A nanobody against adenosylmethionine-8-amino-7-oxononanoate aminotransferase

Acidic side chains lie beside methionines, leucines and phenylalanines at this site, so a binder must cover greasy surface without stranding charges away from water. The target is adenosylmethionine-8-amino-7-oxononanoate aminotransferase from Planctomycetota. All structures here, and every judgment of binding, are computed rather than measured.

Target sequence: MAAKITGSVVDISPSGDLITDLTAERLVGIGHSEETKIVVDDEFETFGIYGPEHQQPEMTLIAILEDGQPLRLHLVSDSASMMLGVKKGAPVQVH

Starting nanobody: DVQLVESGGGLVQPGGSLRLSCAASESIAGVRLLAWYRQGPGEQRELVAVISNDGTTYYADSVKGRFTISRDNAKNMVYLLMSNLRPEDTAVYYCNRLNGRPWGQGTQVTVSS

Numbering is sequential along each chain and follows no antibody scheme. Each mutant is made from, and compared with, the best design so far, called the baseline.

The first mutant changes serine 52 to threonine in the binder's CDR2 loop, where the serine has no lasting target contact. In its presence, predicted binding appears diminished, and it is dropped. Thr52 finds no steady partner either, so the contacts do not explain the loss.

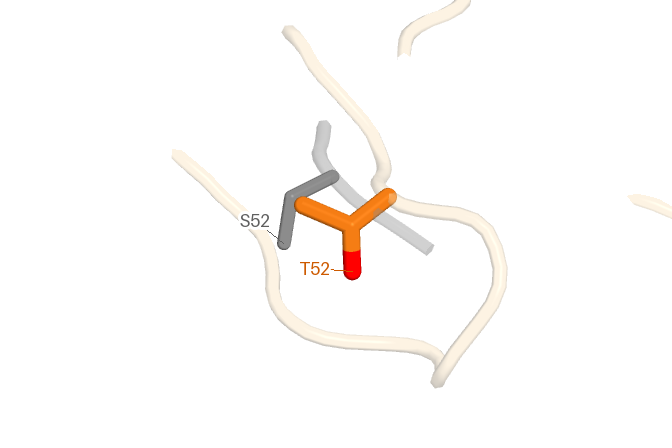
Serine 52 to threonine, with the old side chain gray and the new one orange; target residues, where drawn in close-ups, are blue. Here and below, any dashes link polar atoms that lie close in one sampled model; the discussion ignores those that don't recur across predictions.

Leucine 33 to aspartate alters a CDR1 residue resting against the target's Phe44, Met83 and Leu84. Grafting it onto the baseline greatly loosens the modelled grip, and leucine stays. No reliable bound arrangement emerges, probably because burying a carboxylate among hydrophobic side chains strips away its water without compensation.

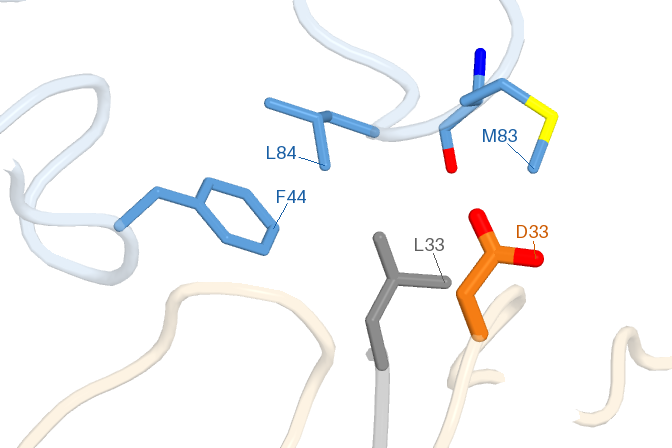
Leucine 33 to aspartate, with target Phe44, Met83 and Leu84.

Leucine 33 to histidine comes with tyrosine 58 to lysine and asparagine 99 to alanine. On the target, the leucine covers that same patch, the tyrosine hydrogen-bonds to Glu58 and touches Met59, and the asparagine bonds to the backbone of Glu45 and Leu61. The set leaves the predicted hold far looser and is discarded. The binder cannot be placed with confidence. Lost packing and hydrogen bonds could both contribute.

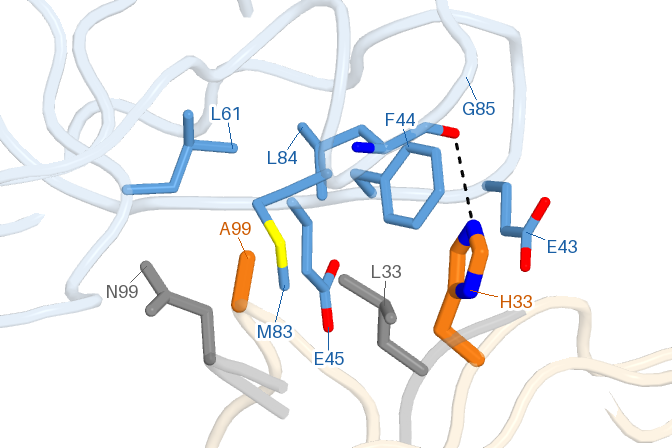
Leucine 33 to histidine and asparagine 99 to alanine, with target Phe44, Glu45, Leu61 and Leu84.

Another mutant combines valine 31 to isoleucine, tyrosine 58 to serine and asparagine 99 to glutamine. The valine grazes target Glu43, and the other two have the contacts just described. With these installed, the nanobody is expected to be an inferior binder, so the baseline stands. Ile31 still grazes Glu43, Ser58 meets target Met83, and Gln99 reaches target Thr46, Thr60 and Leu61. Binder Arg101 loses its salt bridge to target Glu34, while binder Asp61 comes near target Glu58. That repulsion or the missing aromatic ring may be costly.

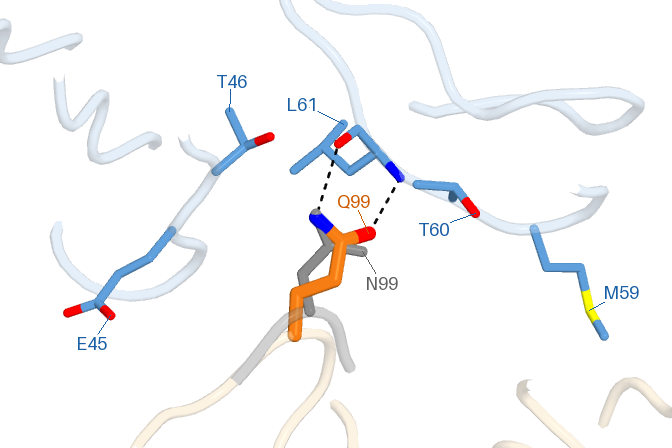
Asparagine 99 to glutamine, with target Glu45, Thr46, Thr60 and Leu61.

Glycine 30 to valine adds a side chain where CDR1 only brushes target Glu43. In its presence, computed binding appears essentially unaffected, and glycine is retained. Valine makes the same marginal contact, suggesting that its bulk lies outside the interface.

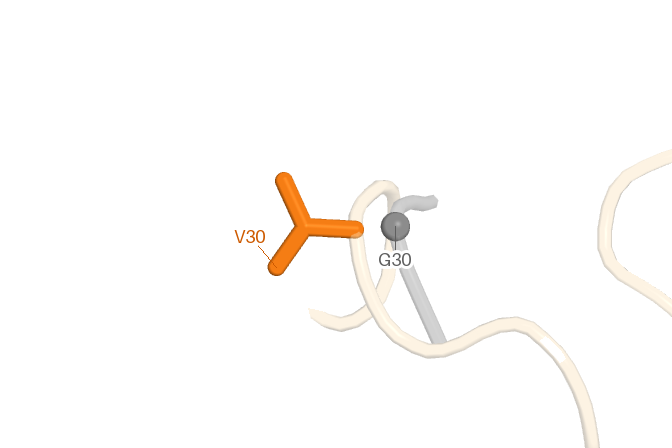
Glycine 30 to valine in the binder.

Glycine 100 to alanine adds a methyl group at a CDR3 position with no regular target partner. This graft improves the predicted grip and becomes the baseline. Ala100 lightly touches target Glu45, and binder Arg97 gains a hydrogen bond to the backbone of target Glu43. Being less flexible than glycine, alanine may steady the loop in a useful shape.

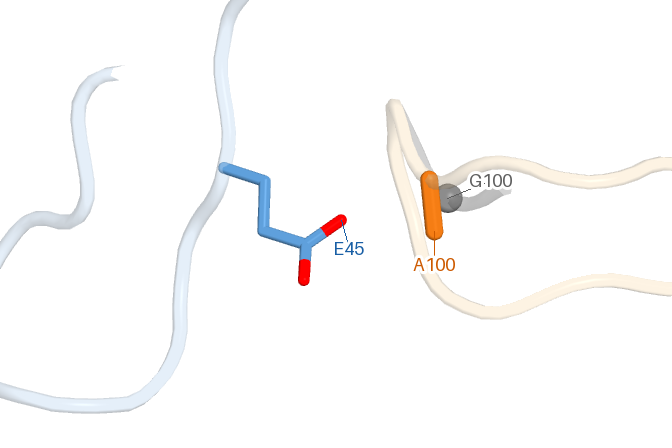
Glycine 100 to alanine, with target Glu45.

Asparagine 99 to glutamine now comes alone, lengthening the side chain that bonds to the target backbone at Glu45 and Leu61. It leaves the modelled hold tighter and is carried forward. Gln99 keeps the Leu61 contacts, trades the Glu45 bond for one to target Thr46, and lies against Thr60. Binder Arg32 gains a bond to the backbone of target Gly85, although Leu33 loses target Met83 and Arg101 loses target Glu34. The longer reach plausibly helps, which suggests that the earlier triple mutant suffered from its other mutations or from lacking Ala100.

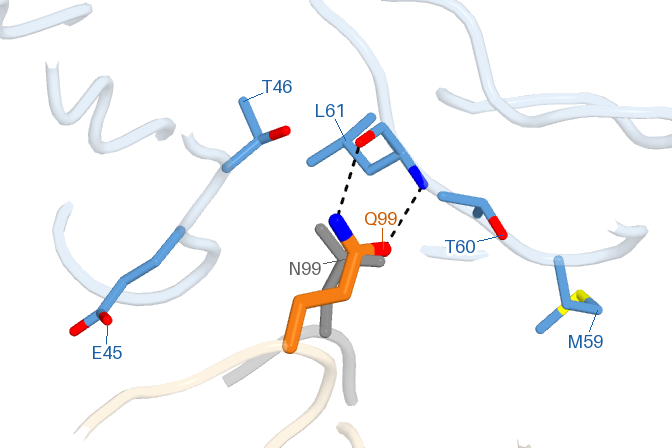
Asparagine 99 to glutamine, with target Glu45, Thr46, Thr60 and Leu61.

Serine 52 to threonine returns on this baseline, where the serine still lacks a steady contact. With it installed, the nanobody is predicted to be a roughly equivalent binder, and serine stays. Thr52 just reaches target Met83. Its earlier penalty apparently depends on the surrounding sequence.

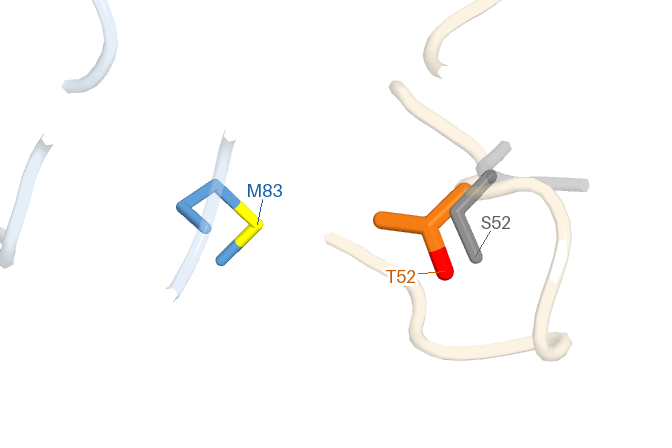
Serine 52 to threonine, with target Met83.

Valine 31 to glycine removes a CDR1 side chain that only skims target Glu43. Predicted binding appears sharply diminished, and the mutation is rejected. No dependable complex is obtained. So slight a contact hardly explains this, but glycine may loosen the loop that presents binder Arg32 and Leu33.

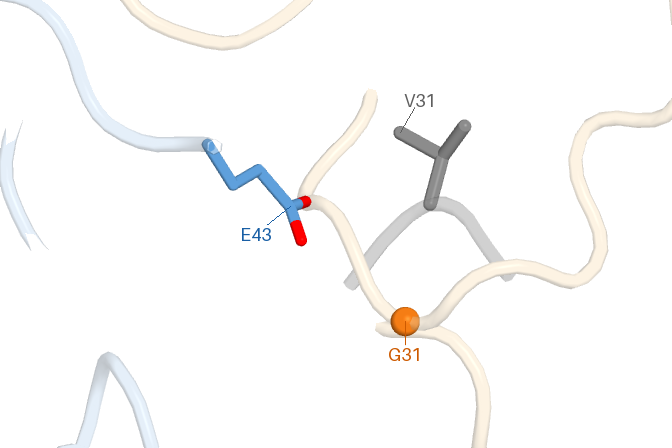
Valine 31 to glycine, overlaid on the earlier design's pose, with target Glu43.

Valine 31 to isoleucine is next joined by asparagine 53 to serine and leucine 98 to isoleucine. The valine skims target Glu43, the asparagine has no stable contact, and the leucine brushes target Glu45, Met59 and Leu84. Grafting the three onto the baseline improves its computed grip, and all are kept. Ile98 packs against target Phe44 and forms a backbone-to-backbone hydrogen bond with Glu45, while positions 31 and 53 gain nothing. Among other adjustments, binder Gln99 regains the Glu45 backbone but leaves Thr60, and binder Tyr58 exchanges target Glu58 for Met83. Beta-branched isoleucine favors an extended backbone and may aid pairing with the target strand, though no mutant isolates its effect.

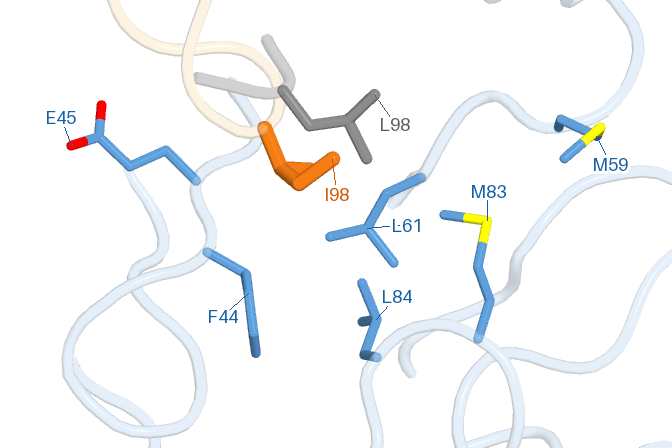
Leucine 98 to isoleucine, with target Phe44, Glu45, Met59 and Leu84.

Arginine 32 to tyrosine is combined with tyrosine 59 to phenylalanine and isoleucine 98 to valine. On the target, the arginine forms salt bridges with Asp41 and Glu43 and leans on Phe44, the tyrosine grazes Met59, and the isoleucine holds Phe44 and Glu45. These mutations leave the predicted hold much looser, and none is kept. The binder shifts, putting Tyr32 on target Met82 and Met83 and Val98 on Leu84, with Phe59 lacking a steady contact. Losing the salt bridges is a likely cause, but the three effects cannot be separated.

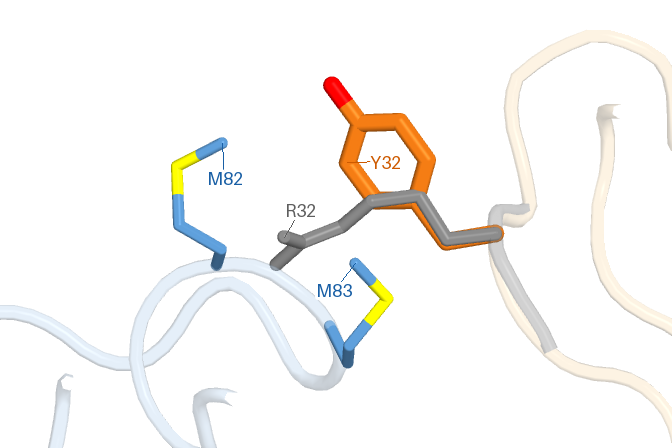
Arginine 32 to tyrosine, with the old binder overlaid on the new pose beside target Met82 and Met83.

Glycine 30 to arginine puts a positive charge where the binder brushes target Glu43. The expected result is a roughly equivalent binder, so the baseline is unchanged. Arg30 makes only the same faint contact and no salt bridge. Mere proximity to an acidic residue seems insufficient.

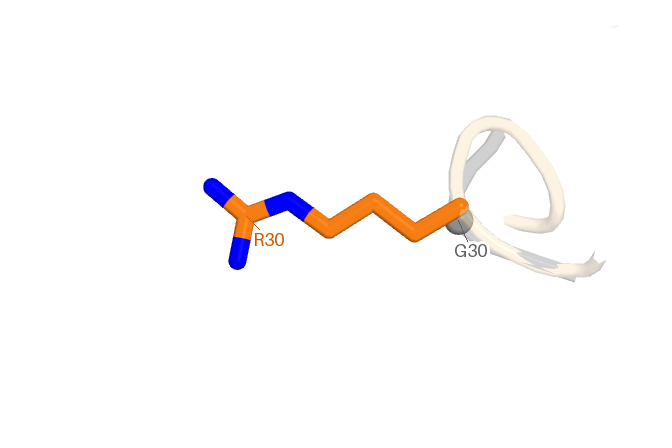
Glycine 30 to arginine in the binder.

Arginine 97 to lysine alters the CDR3 residue that pairs with target Glu45 and bonds to the Glu43 backbone. In the presence of lysine, modelled binding appears greatly diminished, and arginine stays. No convincing placement is found even though the charge is preserved. Arginine's longer reach and flat guanidinium group probably let it serve both partners at once.

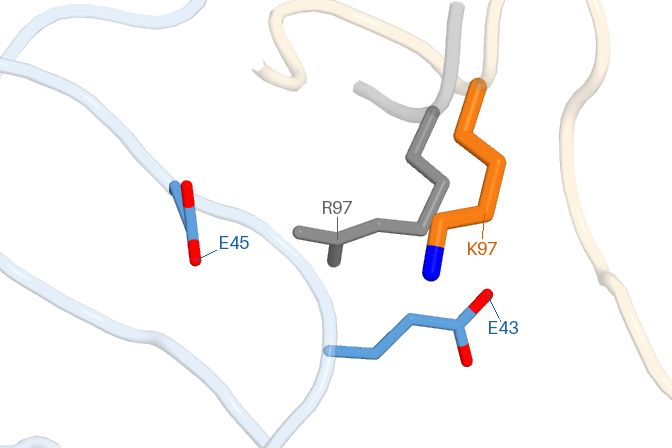
Arginine 97 to lysine, with target Glu43 and Glu45.

Glycine 30 to tyrosine accompanies tyrosine 58 to isoleucine and alanine 100 to asparagine. The glycine and alanine lightly touch target Glu43 and Glu45 respectively, while Tyr58 bonds to the backbone of target Met82 and rests on Met83. This graft severely loosens the predicted grip and is set aside. In a shifted pose, Tyr30 still grazes Glu43, Ile58 keeps Met83, and Asn100 bonds to target Thr46, Tyr50 and the Phe47 backbone. Binder Arg32, however, loses target Asp41. The new bonds apparently cannot offset the disturbed CDR1 contacts, whichever mutation is responsible.

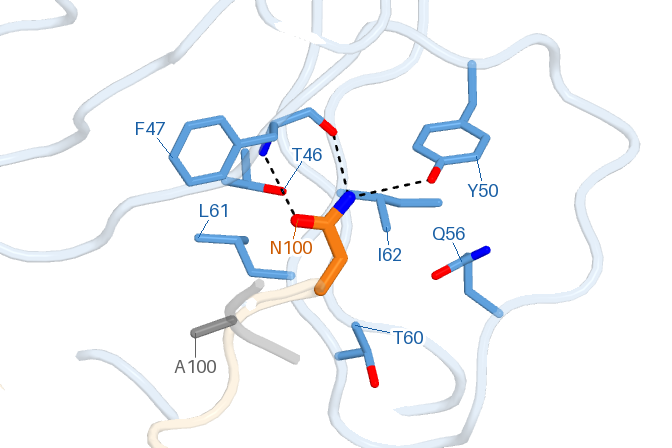
Alanine 100 to asparagine, with the old binder overlaid on the new pose beside target Thr46, Phe47 and Tyr50.

Arginine 101 to isoleucine replaces a CDR3 residue that now forms a salt bridge with target Glu35 and lies against Phe47. It leaves the computed hold looser and is not adopted. The binder moves, with Ile101 against target Glu43 and Glu45, and Arg32 leaving target Asp41 for Met82 and Met83. Arg101 may therefore help keep the binder in register.

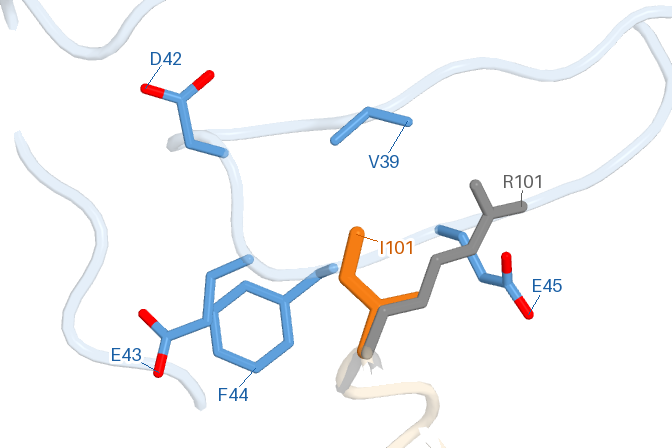
Arginine 101 to isoleucine, with the old binder overlaid on the new pose beside target Glu43, Phe44 and Glu45.

Arginine 32 to asparagine, isoleucine 98 to lysine and arginine 101 to phenylalanine are made together. The old residues engage target Asp41 and Glu43, Phe44 and Glu45, and Glu35 and Phe47, respectively. With these installed, the nanobody is predicted to be a far inferior binder, and the baseline stands. No trustworthy pose results, plausibly because salt bridges vanish while a charge arrives at a hydrophobic contact.

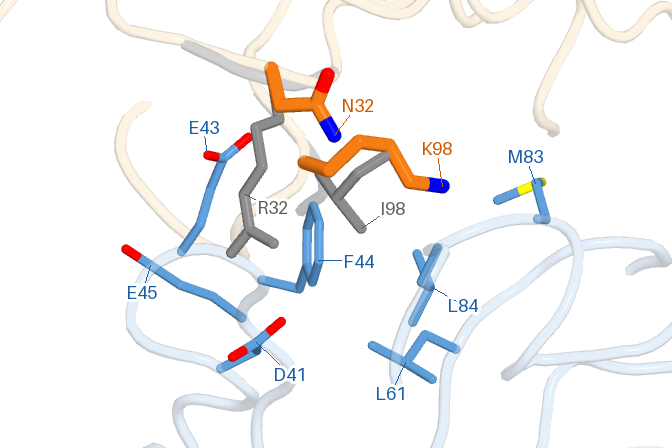
Isoleucine 98 to lysine and arginine 32 to asparagine, overlaid on the earlier design's pose, with target Asp41, Glu43, Phe44 and Glu45.

Arginine 97 to leucine puts a hydrophobic residue in place of the partner of target Glu45 and the Glu43 backbone. Predicted binding appears much diminished, and arginine again stays. Leu97 has no lasting contact, the binder shifts, and its Arg32 loses target Asp41. Together with the lysine result, this points to a need for the guanidinium group itself.

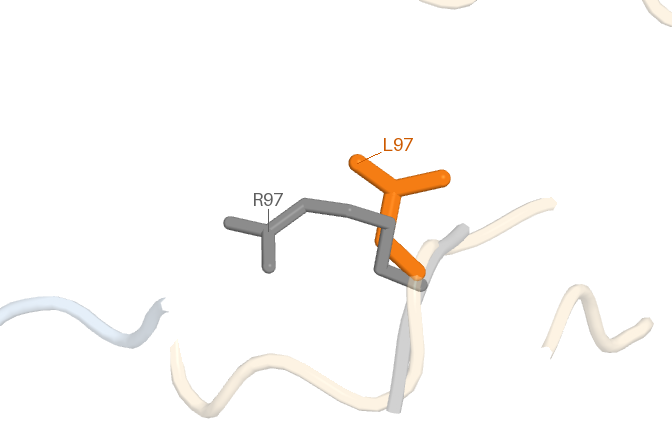
Arginine 97 to leucine, with the old binder overlaid on the new pose.

The best design carries valine 31 to isoleucine, asparagine 53 to serine, leucine 98 to isoleucine, asparagine 99 to glutamine and glycine 100 to alanine. It is predicted to bind far better than the start, with a confidently modelled interface.

Final sequence: DVQLVESGGGLVQPGGSLRLSCAASESIAGIRLLAWYRQGPGEQRELVAVISSDGTTYYADSVKGRFTISRDNAKNMVYLLMSNLRPEDTAVYYCNRIQARPWGQGTQVTVSS

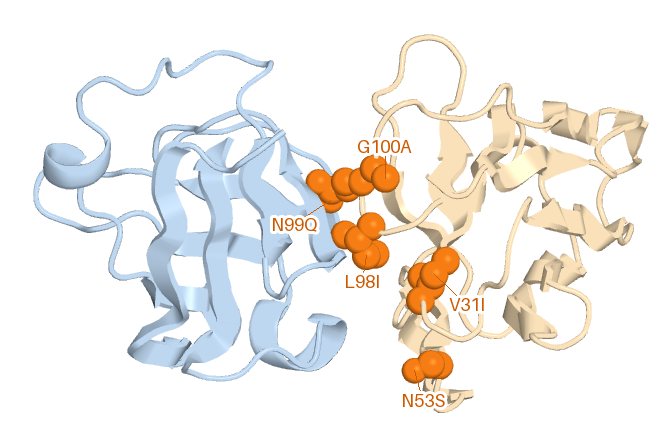
The final complex, with the target pale blue, the binder pale orange and side chains that differ from the start as orange spheres.

The predictions favor a binder that meets this target's acidic residues with well-placed arginines: Arg32 for Asp41 and Glu43, Arg97 for Glu45, and Arg101 for Glu35. They also favor hydrophobic cover, with binder Leu33 and Ile98 on target Phe44, binder Val50 and Tyr58 on target Met83, and binder Leu47 on target Met59. In CDR3 they prefer glutamine at 99, bonding to the target backbone, and alanine over glycine at 100. Support for Arg32, Tyr58 and Ile98 comes only from contacts and combined mutations, and Leu47 and Val50 are never varied.

The changes to avoid, by the same predictions, are a negative charge at binder position 33, glycine at 31, and replacement of the interface arginines, even by lysine at 97. Valine or arginine at 30 and threonine at 52 offer no predicted gain, and new contacts appear to be a poor trade when they pull Arg32 away from target Asp41.